A tryptophan on a loop marks this site on the target, a DUF1801 domain-containing protein from Kocuria. The binder is a nanobody, numbered sequentially along its chain rather than by an antibody scheme. All structures and binding effects here are computed, not measured, and may be mistaken.

Target sequence: MPMPKGIGAEDYSARLEPHQRPHLEALRDLSRRVAPHAREVLKWNQPTYVLDDNTTLGMLWNFKHHCSLRFTPEFFAPRQSRVAAAGEGYGAGFIKLPYDRPLPITLLESLMRDRLPDQGA

Starting nanobody: QVQLQESGGGLVQAGGSLRLSCAASGTLSNVLFRGWYRQAPGKEREFVATISSDGTLNYADSVKGRFTISRDNAKNTVYLQMNSLKPEDTAVYYCAVLTSVGDFKDYWGQGTQVTVSS

The two are predicted to dock like this:
């Protein structure tokens, strides 16, 4: 678990490129709104939202041309049809979110709420 | 418990090459990403390169075209070929793995020093 000192969560936004920042900040805001008691920590230098039971709501990933909201593959697999029906790209465990397209906030929120213990546990 | 062990670091002159290796001890299940990060003295740890489970590659702009990440799944090893090295590449290089066994779990090596002299 212990690893070399990396960036802190409070410094994450400052390291984003200007074109990435609006999407990643919106996703951080959404994550905090959905799970206001979750802790934001960095795993692999990526924002990760840890619920009270120490499980993960999701991870945010920032790539050069897109970001992603990532869940475990087991959780995400049965929900892929919902993502496809909304016209969004995806892979094993994640939704691909290009910076040059609007975020599908309603879809993303519904997926995050499915992950909350009160809705699926 | 899985442990990551880097090798291949050292001192090299600018313009030179090094190849880093990272072998995992034990069994890794549900690997999402393997990658390399680096940290220079007084700086934050920064992303270098990743390879996802489906083979997708991603590089930091500062190393693109000079560094190549690859893997050998049979040997449970990931590599970083570093060409055209610059003094700015001087750092401790860390191997990292992200898995999703039950939940997200990250693993980090202890690091290997790369020093590029001008």
């Amino acid at each position: 678990m212990p690893m070399p000192k990396g960036i802190g969560a409070e410094d994450y936004s400052a390291r984003l490129e200007p074109h990435q920042r609006p999407h990643l900040e919106a996703l951080r805001d959404l994550s905090r709104r959905v799970a206001p008691h979750a802790r934001e920590v960095l795993k692999w230098n990526q924002p990760t939202y840890v619920l009270d039971d120490n499980t993960t709501l999701g991870m945010l990933w920032n790539f050069k041309h897109h970001c992603s909201l990532r869940f475990t593959p087991e959780f995400f697999a049965p929900r892929q049809s919902r993502v496809a029906a909304a016209g969004e790209g995806y892979g094993a465990g994640f939704i691909k979110l290009p910076y040059d397209r609007p975020l599908p906030i309603t879809l993303l929120e519904s997926l995050m709420r499915d992950r909350l213990p009160d809705q699926g546990a | 418990q899985v442990q990551l062990q880097e090798s291949g670091g050292g001192l090299v002159q600018a313009g030179g090459s090094l190849r880093l290796s990272c072998a995992a001890s034990g069994t890794l299940s549900n690997v999402l990403f393997r990658g390399w990060y680096r940290q220079a003295p007084g700086k934050e740890r920064e992303f270098v390169a990743t390879i996802s489970s489906d083979g997708t590659l991603n590089y930091a702009d500062s190393v693109k075209g000079r560094f190549t990440i690859s893997r050998d799944n049979a040997k449970n090893t990931v590599y970083l070929q570093m060409n055209s090295l610059k003094p700015e590449d001087t750092a401790v290089y860390y191997c990292a793995v992200l898995t999703s066994v039950g939940d997200f779990k990250d693993y980090w090596g202890q690091g290997t020093q790369v020093t590029v002299s001008s």

The tryptophan is the target's Trp44, and the nanobody surrounds it with framework and CDR residues. Each mutant is made from, and compared with, the incumbent, the best design so far.

True or false: with Asn30→Ser, the nanobody no longer binds as well as the incumbent.

Prediction: False; it binds about as well. Asn30, in CDR1, only grazes the target's Glu74, and serine makes no lasting contact. This peripheral position seems to contribute little. The starting design remains the incumbent.

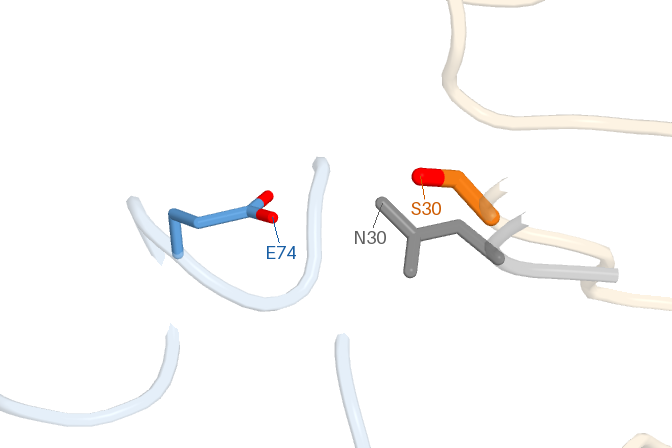
Asn30→Ser near the target's Glu74, with the old side chain in gray, the new one in orange and target residues in blue. Here and below, any dashes link polar atoms that lie close in one sampled model; some don't hold up in repeat predictions, and the text doesn't count them.

Does Asp103→Arg impair binding?

Prediction: Yes, severely. Asp103, in CDR3, lies against the target's Thr55 and Thr56 and hydrogen-bonds to both the backbone and side chain of Thr56. The mutant cannot be placed reliably on the target. A long, positive side chain probably cannot replace a short hydrogen-bond acceptor on this loop.

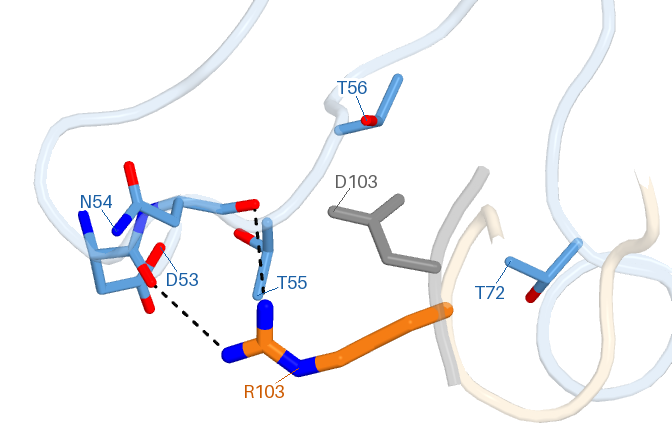
Asp103→Arg with the target's Asp53, Asn54, Thr55, Thr56 and Thr72.

Would ordering Arg34→Met give me a better binder than I have now?

Prediction: No, an equivalent one. Arginine and methionine at this CDR1 position both just brush the target's Trp44, so the charge appears unimportant. The edit is not kept.

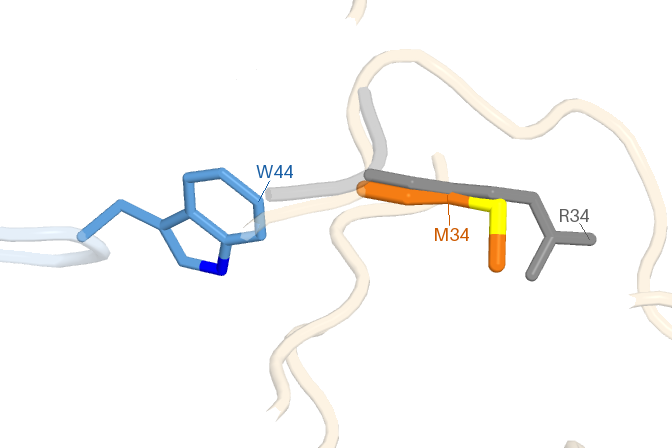
Arg34→Met beside the target's Trp44.

True or false: Leu98→Phe leaves the nanobody binding less well than the incumbent.

Prediction: True, much less well. Leu98, in CDR3, nestles among the target's Trp44, Met59 and Trp61. Phenylalanine is also hydrophobic, yet no dependable binding arrangement emerges. Its larger, rigid ring may not fit the space that leucine fills.

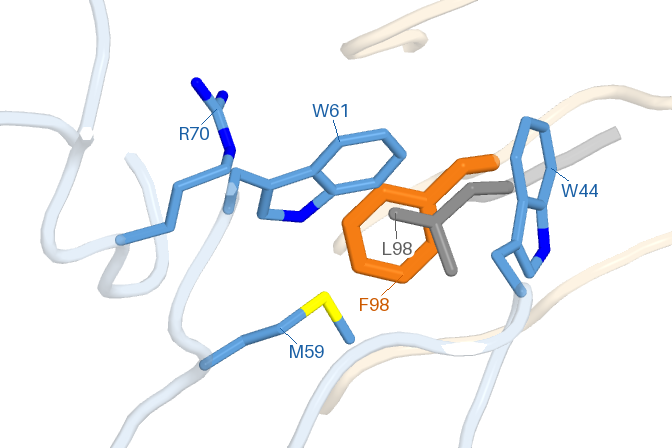
Leu98→Phe among the target's Trp44, Met59, Trp61 and Arg70.

Does Leu32→Trp weaken binding?

Prediction: Yes, it does. Leu32, in CDR1, skims the target's Arg70 and Pro73. Tryptophan rests more fully on Arg70, but the binder's Phe104 loses that residue, its Tyr37 leaves the target's Asn45, and its Asp61 loses a salt bridge to the target's Lys64. The local gain seems to come at the expense of the wider fit.

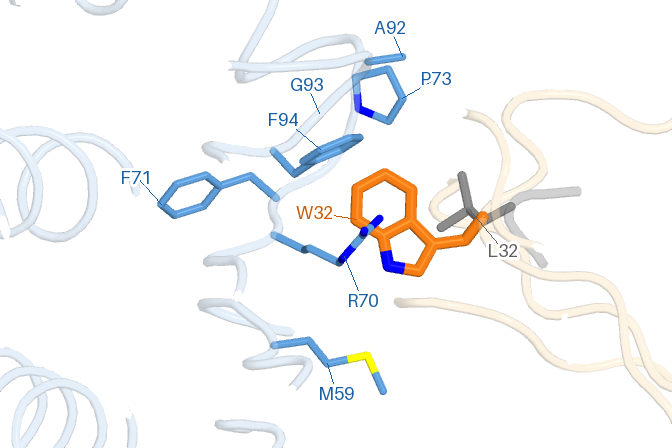
Leu32→Trp with target residues including Arg70, Phe71 and Pro73.

Would I get a better binder by ordering Asp106→Trp?

Prediction: No, a far worse one. Asp106, in CDR3, sits against the target's Trp44 and hydrogen-bonds to its backbone. With tryptophan there, the complex has no trustworthy model. Losing a small polar partner for Trp44 is a likely cause, and the bulk may add to it.

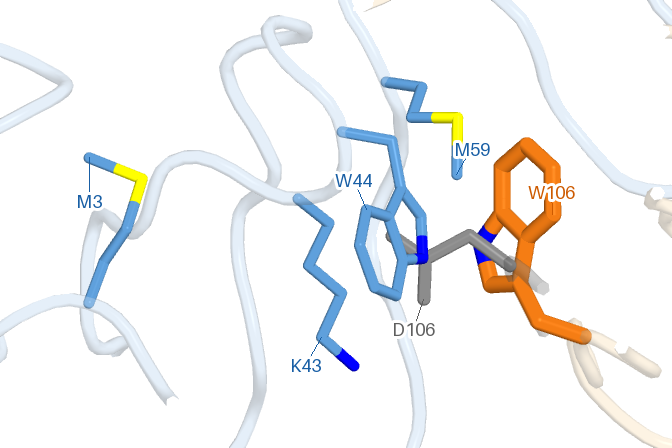
Asp106→Trp near the target's Met3, Lys43, Trp44 and Met59.

True or false: with Leu98→Lys, the nanobody falls short of the incumbent.

Prediction: True; it binds far less well. Leucine's contacts with the target's Trp44, Met59 and Trp61 give way to an uncertain placement of the whole binder. A charged group is probably unwelcome among these nonpolar side chains.

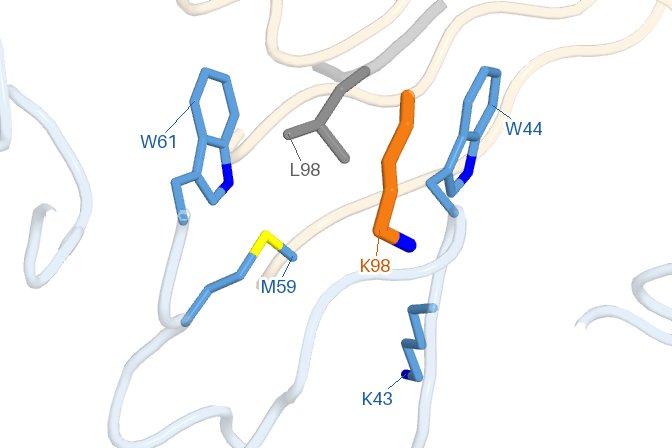
Leu98→Lys with the target's Lys43, Trp44, Met59 and Trp61.

Does Asp106→Gly impair binding?

Prediction: Yes, greatly. Glycine removes the side chain that meets the target's Trp44, and again no convincing complex forms. Since both a larger and a smaller residue fare badly, aspartate's own hydrogen bonding probably matters, though glycine may also loosen CDR3.

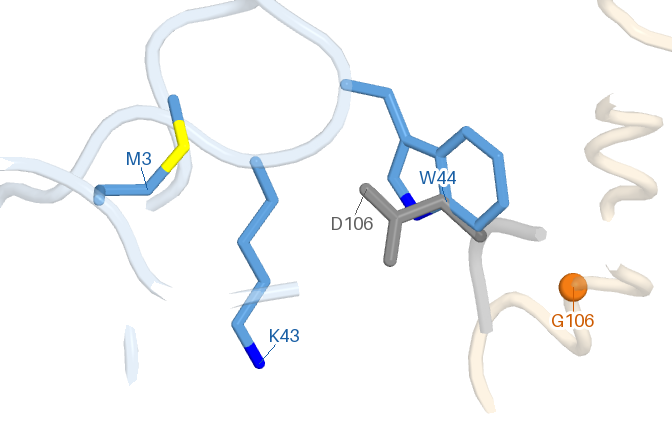
Asp106→Gly near the target's Met3, Lys43 and Trp44.

Would ordering Leu98→Gly improve on the binder I have?

Prediction: No, it gives a worse binder. Of leucine's partners on the target, glycine keeps only a faint touch on Trp44. The nanobody shifts, bringing its Leu32 onto the target's Trp44, Trp61 and Arg70, while its Tyr37 lets go of Trp44 and its Phe33 of Arg70. The rearrangement apparently cannot make up for the missing leucine.

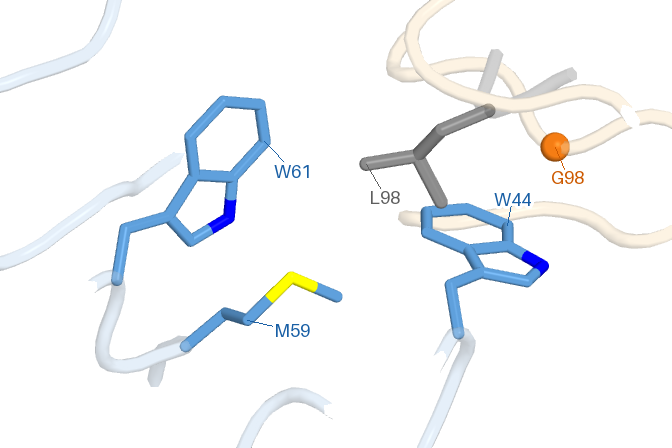
Leu98→Gly with the target's Trp44, Met59 and Trp61.

True or false: with Phe33→Trp, the nanobody no longer matches the incumbent.

Prediction: True; binding is much poorer. Phe33, in CDR1, fits among the target's Trp44, Trp61, Phe63 and Arg70. The mutant finds no reliable seat, which suggests that this crowded spot has no room for a larger ring system.

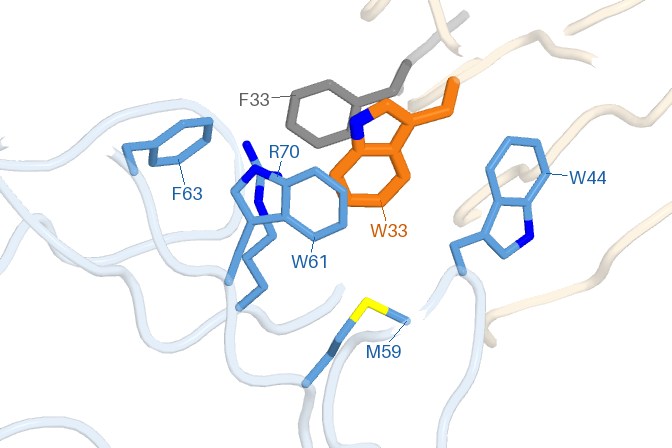
Phe33→Trp among the target's Trp44, Met59, Trp61, Phe63 and Arg70.

Does Leu32→Gly reduce binding?

Prediction: Yes, binding is weaker. Glycine still grazes the target's Arg70, and the binder's Ser100 gains contact with the target's Pro73. However, framework residues Tyr37 and Gln39 lose hydrogen bonds to the target backbone at Trp44 and Lys5, respectively. With tryptophan also worse, leucine may help position CDR1 despite its light contacts.

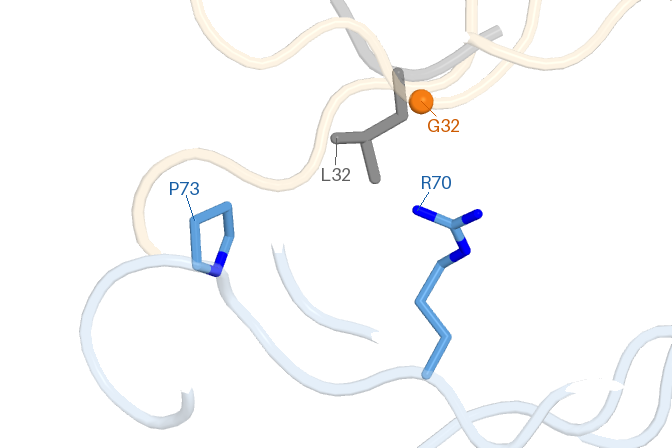
Leu32→Gly beside the target's Arg70 and Pro73.

Would ordering Phe104→Lys give me a better binder?

Prediction: No, a much worse one. Phe104, in CDR3, lodges among the target's Thr56, Met59, Arg70, Phe71 and Thr72, while its backbone hydrogen-bonds to the target's Lys43. With lysine, how the nanobody docks is unclear. The edit probably gives up the ring's broad packing and brings a positive charge close to Arg70.

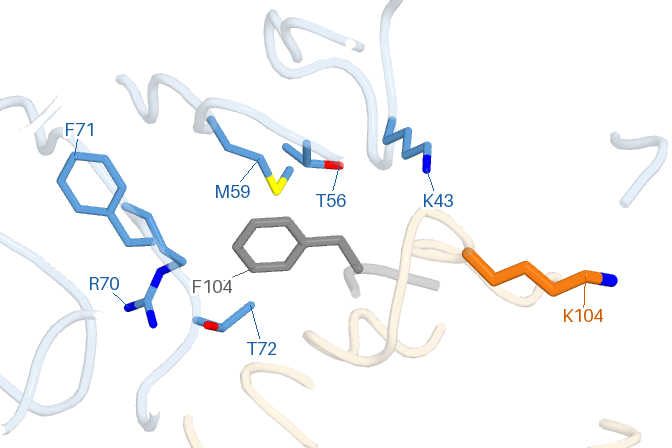
Phe104→Lys, laid onto the earlier design's pose, with the target's Lys43, Thr56, Met59, Arg70, Phe71 and Thr72.

True or false: with Ser100→Ala, the nanobody binds less well than the incumbent.

Prediction: False; it binds better. Ser100, in CDR3, hovers at the edge of the target's Thr72, Pro73 and Glu74, whereas alanine settles against Thr72. A methyl group may suit this spot better than a hydroxyl with no steady partner. The gain comes even though the binder's Arg45 loses a hydrogen bond to the target's Asn45, and its Phe104 the one to Lys43. This mutant becomes the incumbent.

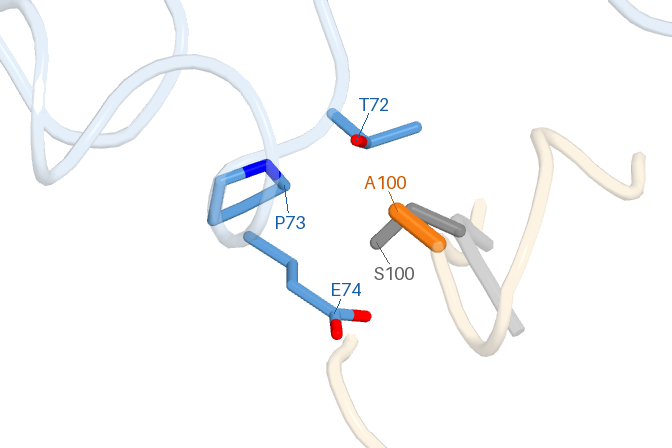
Ser100→Ala beside the target's Thr72, Pro73 and Glu74.

Does Phe104→Ile impair binding of the new incumbent?

Prediction: Yes, binding suffers. Isoleucine keeps the target's Met59 and Phe71 and restores the backbone hydrogen bond to Lys43, but loses Thr56, Arg70 and Thr72. Gains elsewhere, including a salt bridge from the binder's Asp103 to the target's Arg115, do not compensate. The pocket seems to want the ring's breadth as well as its hydrophobicity.

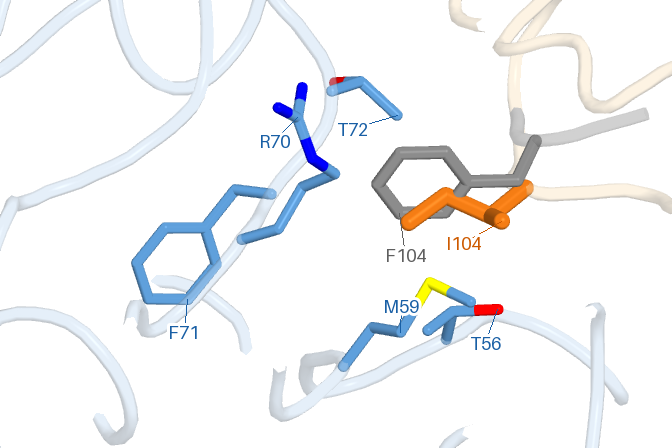
Phe104→Ile with the target's Thr56, Met59, Arg70, Phe71 and Thr72.

Would ordering Leu98→Lys, this time with Ala100 in place, give me a better binder?

Prediction: No, a worse one. Lysine lies along the target's Trp44 and Met59 but misses Trp61. The nanobody shifts, and its Glu44 loses a salt bridge to the target's Arg15. The penalty is milder than before, for reasons the contacts leave unclear, but leucine again looks the better match for this nonpolar patch.

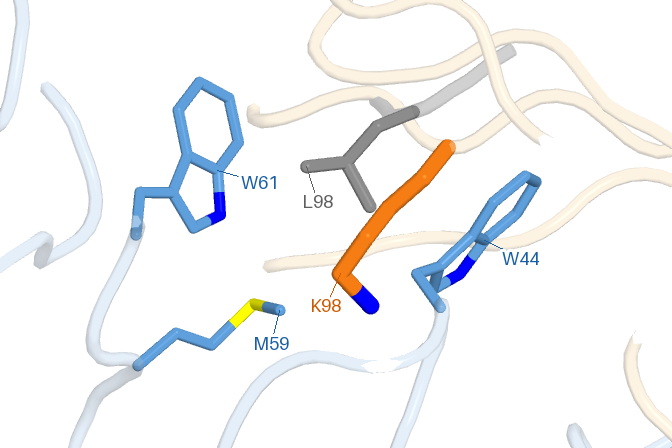
Leu98→Lys in the Ala100 design, with the target's Trp44, Met59 and Trp61.

True or false: with Phe33→Met, the nanobody no longer binds as well as the incumbent.

Prediction: False; binding improves. Methionine holds on to the target's Trp44 and Trp61 while giving up Phe63 and Arg70. The nanobody repositions: its Leu32 reaches Trp61, and its Tyr37 moves from Trp44 to the target's Met3 and Pro4. Given the result with tryptophan, a slimmer, flexible side chain plausibly lets the surfaces settle together better. The edit is kept.

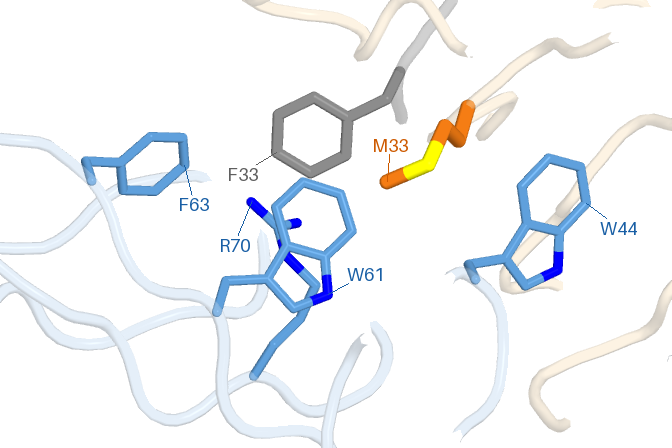
Phe33→Met with the target's Trp44, Trp61, Phe63 and Arg70.

The best design overall is Ser100→Ala/Phe33→Met. It is predicted to bind far better than the starting nanobody, although its modelled interface carries only moderate confidence.

Final nanobody: QVQLQESGGGLVQAGGSLRLSCAASGTLSNVLMRGWYRQAPGKEREFVATISSDGTLNYADSVKGRFTISRDNAKNTVYLQMNSLKPEDTAVYYCAVLTAVGDFKDYWGQGTQVTVSS

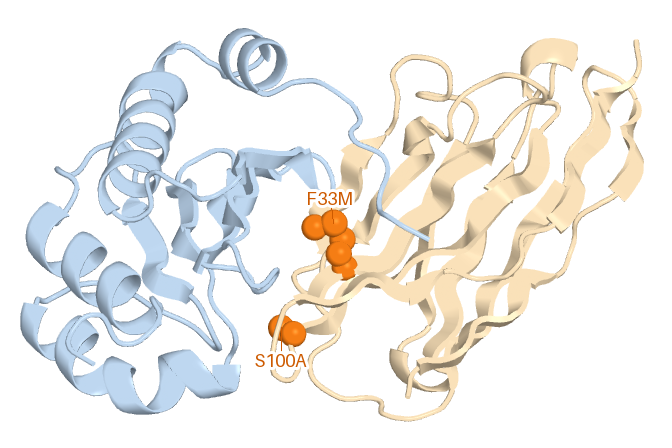
The whole final complex, with the target in pale blue, the binder in pale orange and the side chains that differ from the start as orange spheres.

What does this target want from a binder?

The predictions favor medium-sized hydrophobic side chains around the target's Trp44, Met59 and Trp61, supplied by the binder's Leu32, Met33 and Leu98. They favor a phenylalanine at binder position 104, against the target's Thr56, Met59, Arg70 and Phe71, and a small nonpolar alanine at 100, against its Thr72. Short hydrogen-bond acceptors are preferred at the binder's Asp103, for the target's Thr56 backbone, and Asp106, for its Trp44. In the final model, the binder's Tyr37, Arg45, Tyr94 and Trp108 also cradle the target's N-terminus, though no edit tests them.

On the binder, the predictions argue against larger aromatics at 32, 33, 98 and 106, positive charges at 98, 103 and 104, a smaller aliphatic residue at 104, and glycine at 32, 98 and 106. Positions 30 and 34 appear indifferent to the edits tried.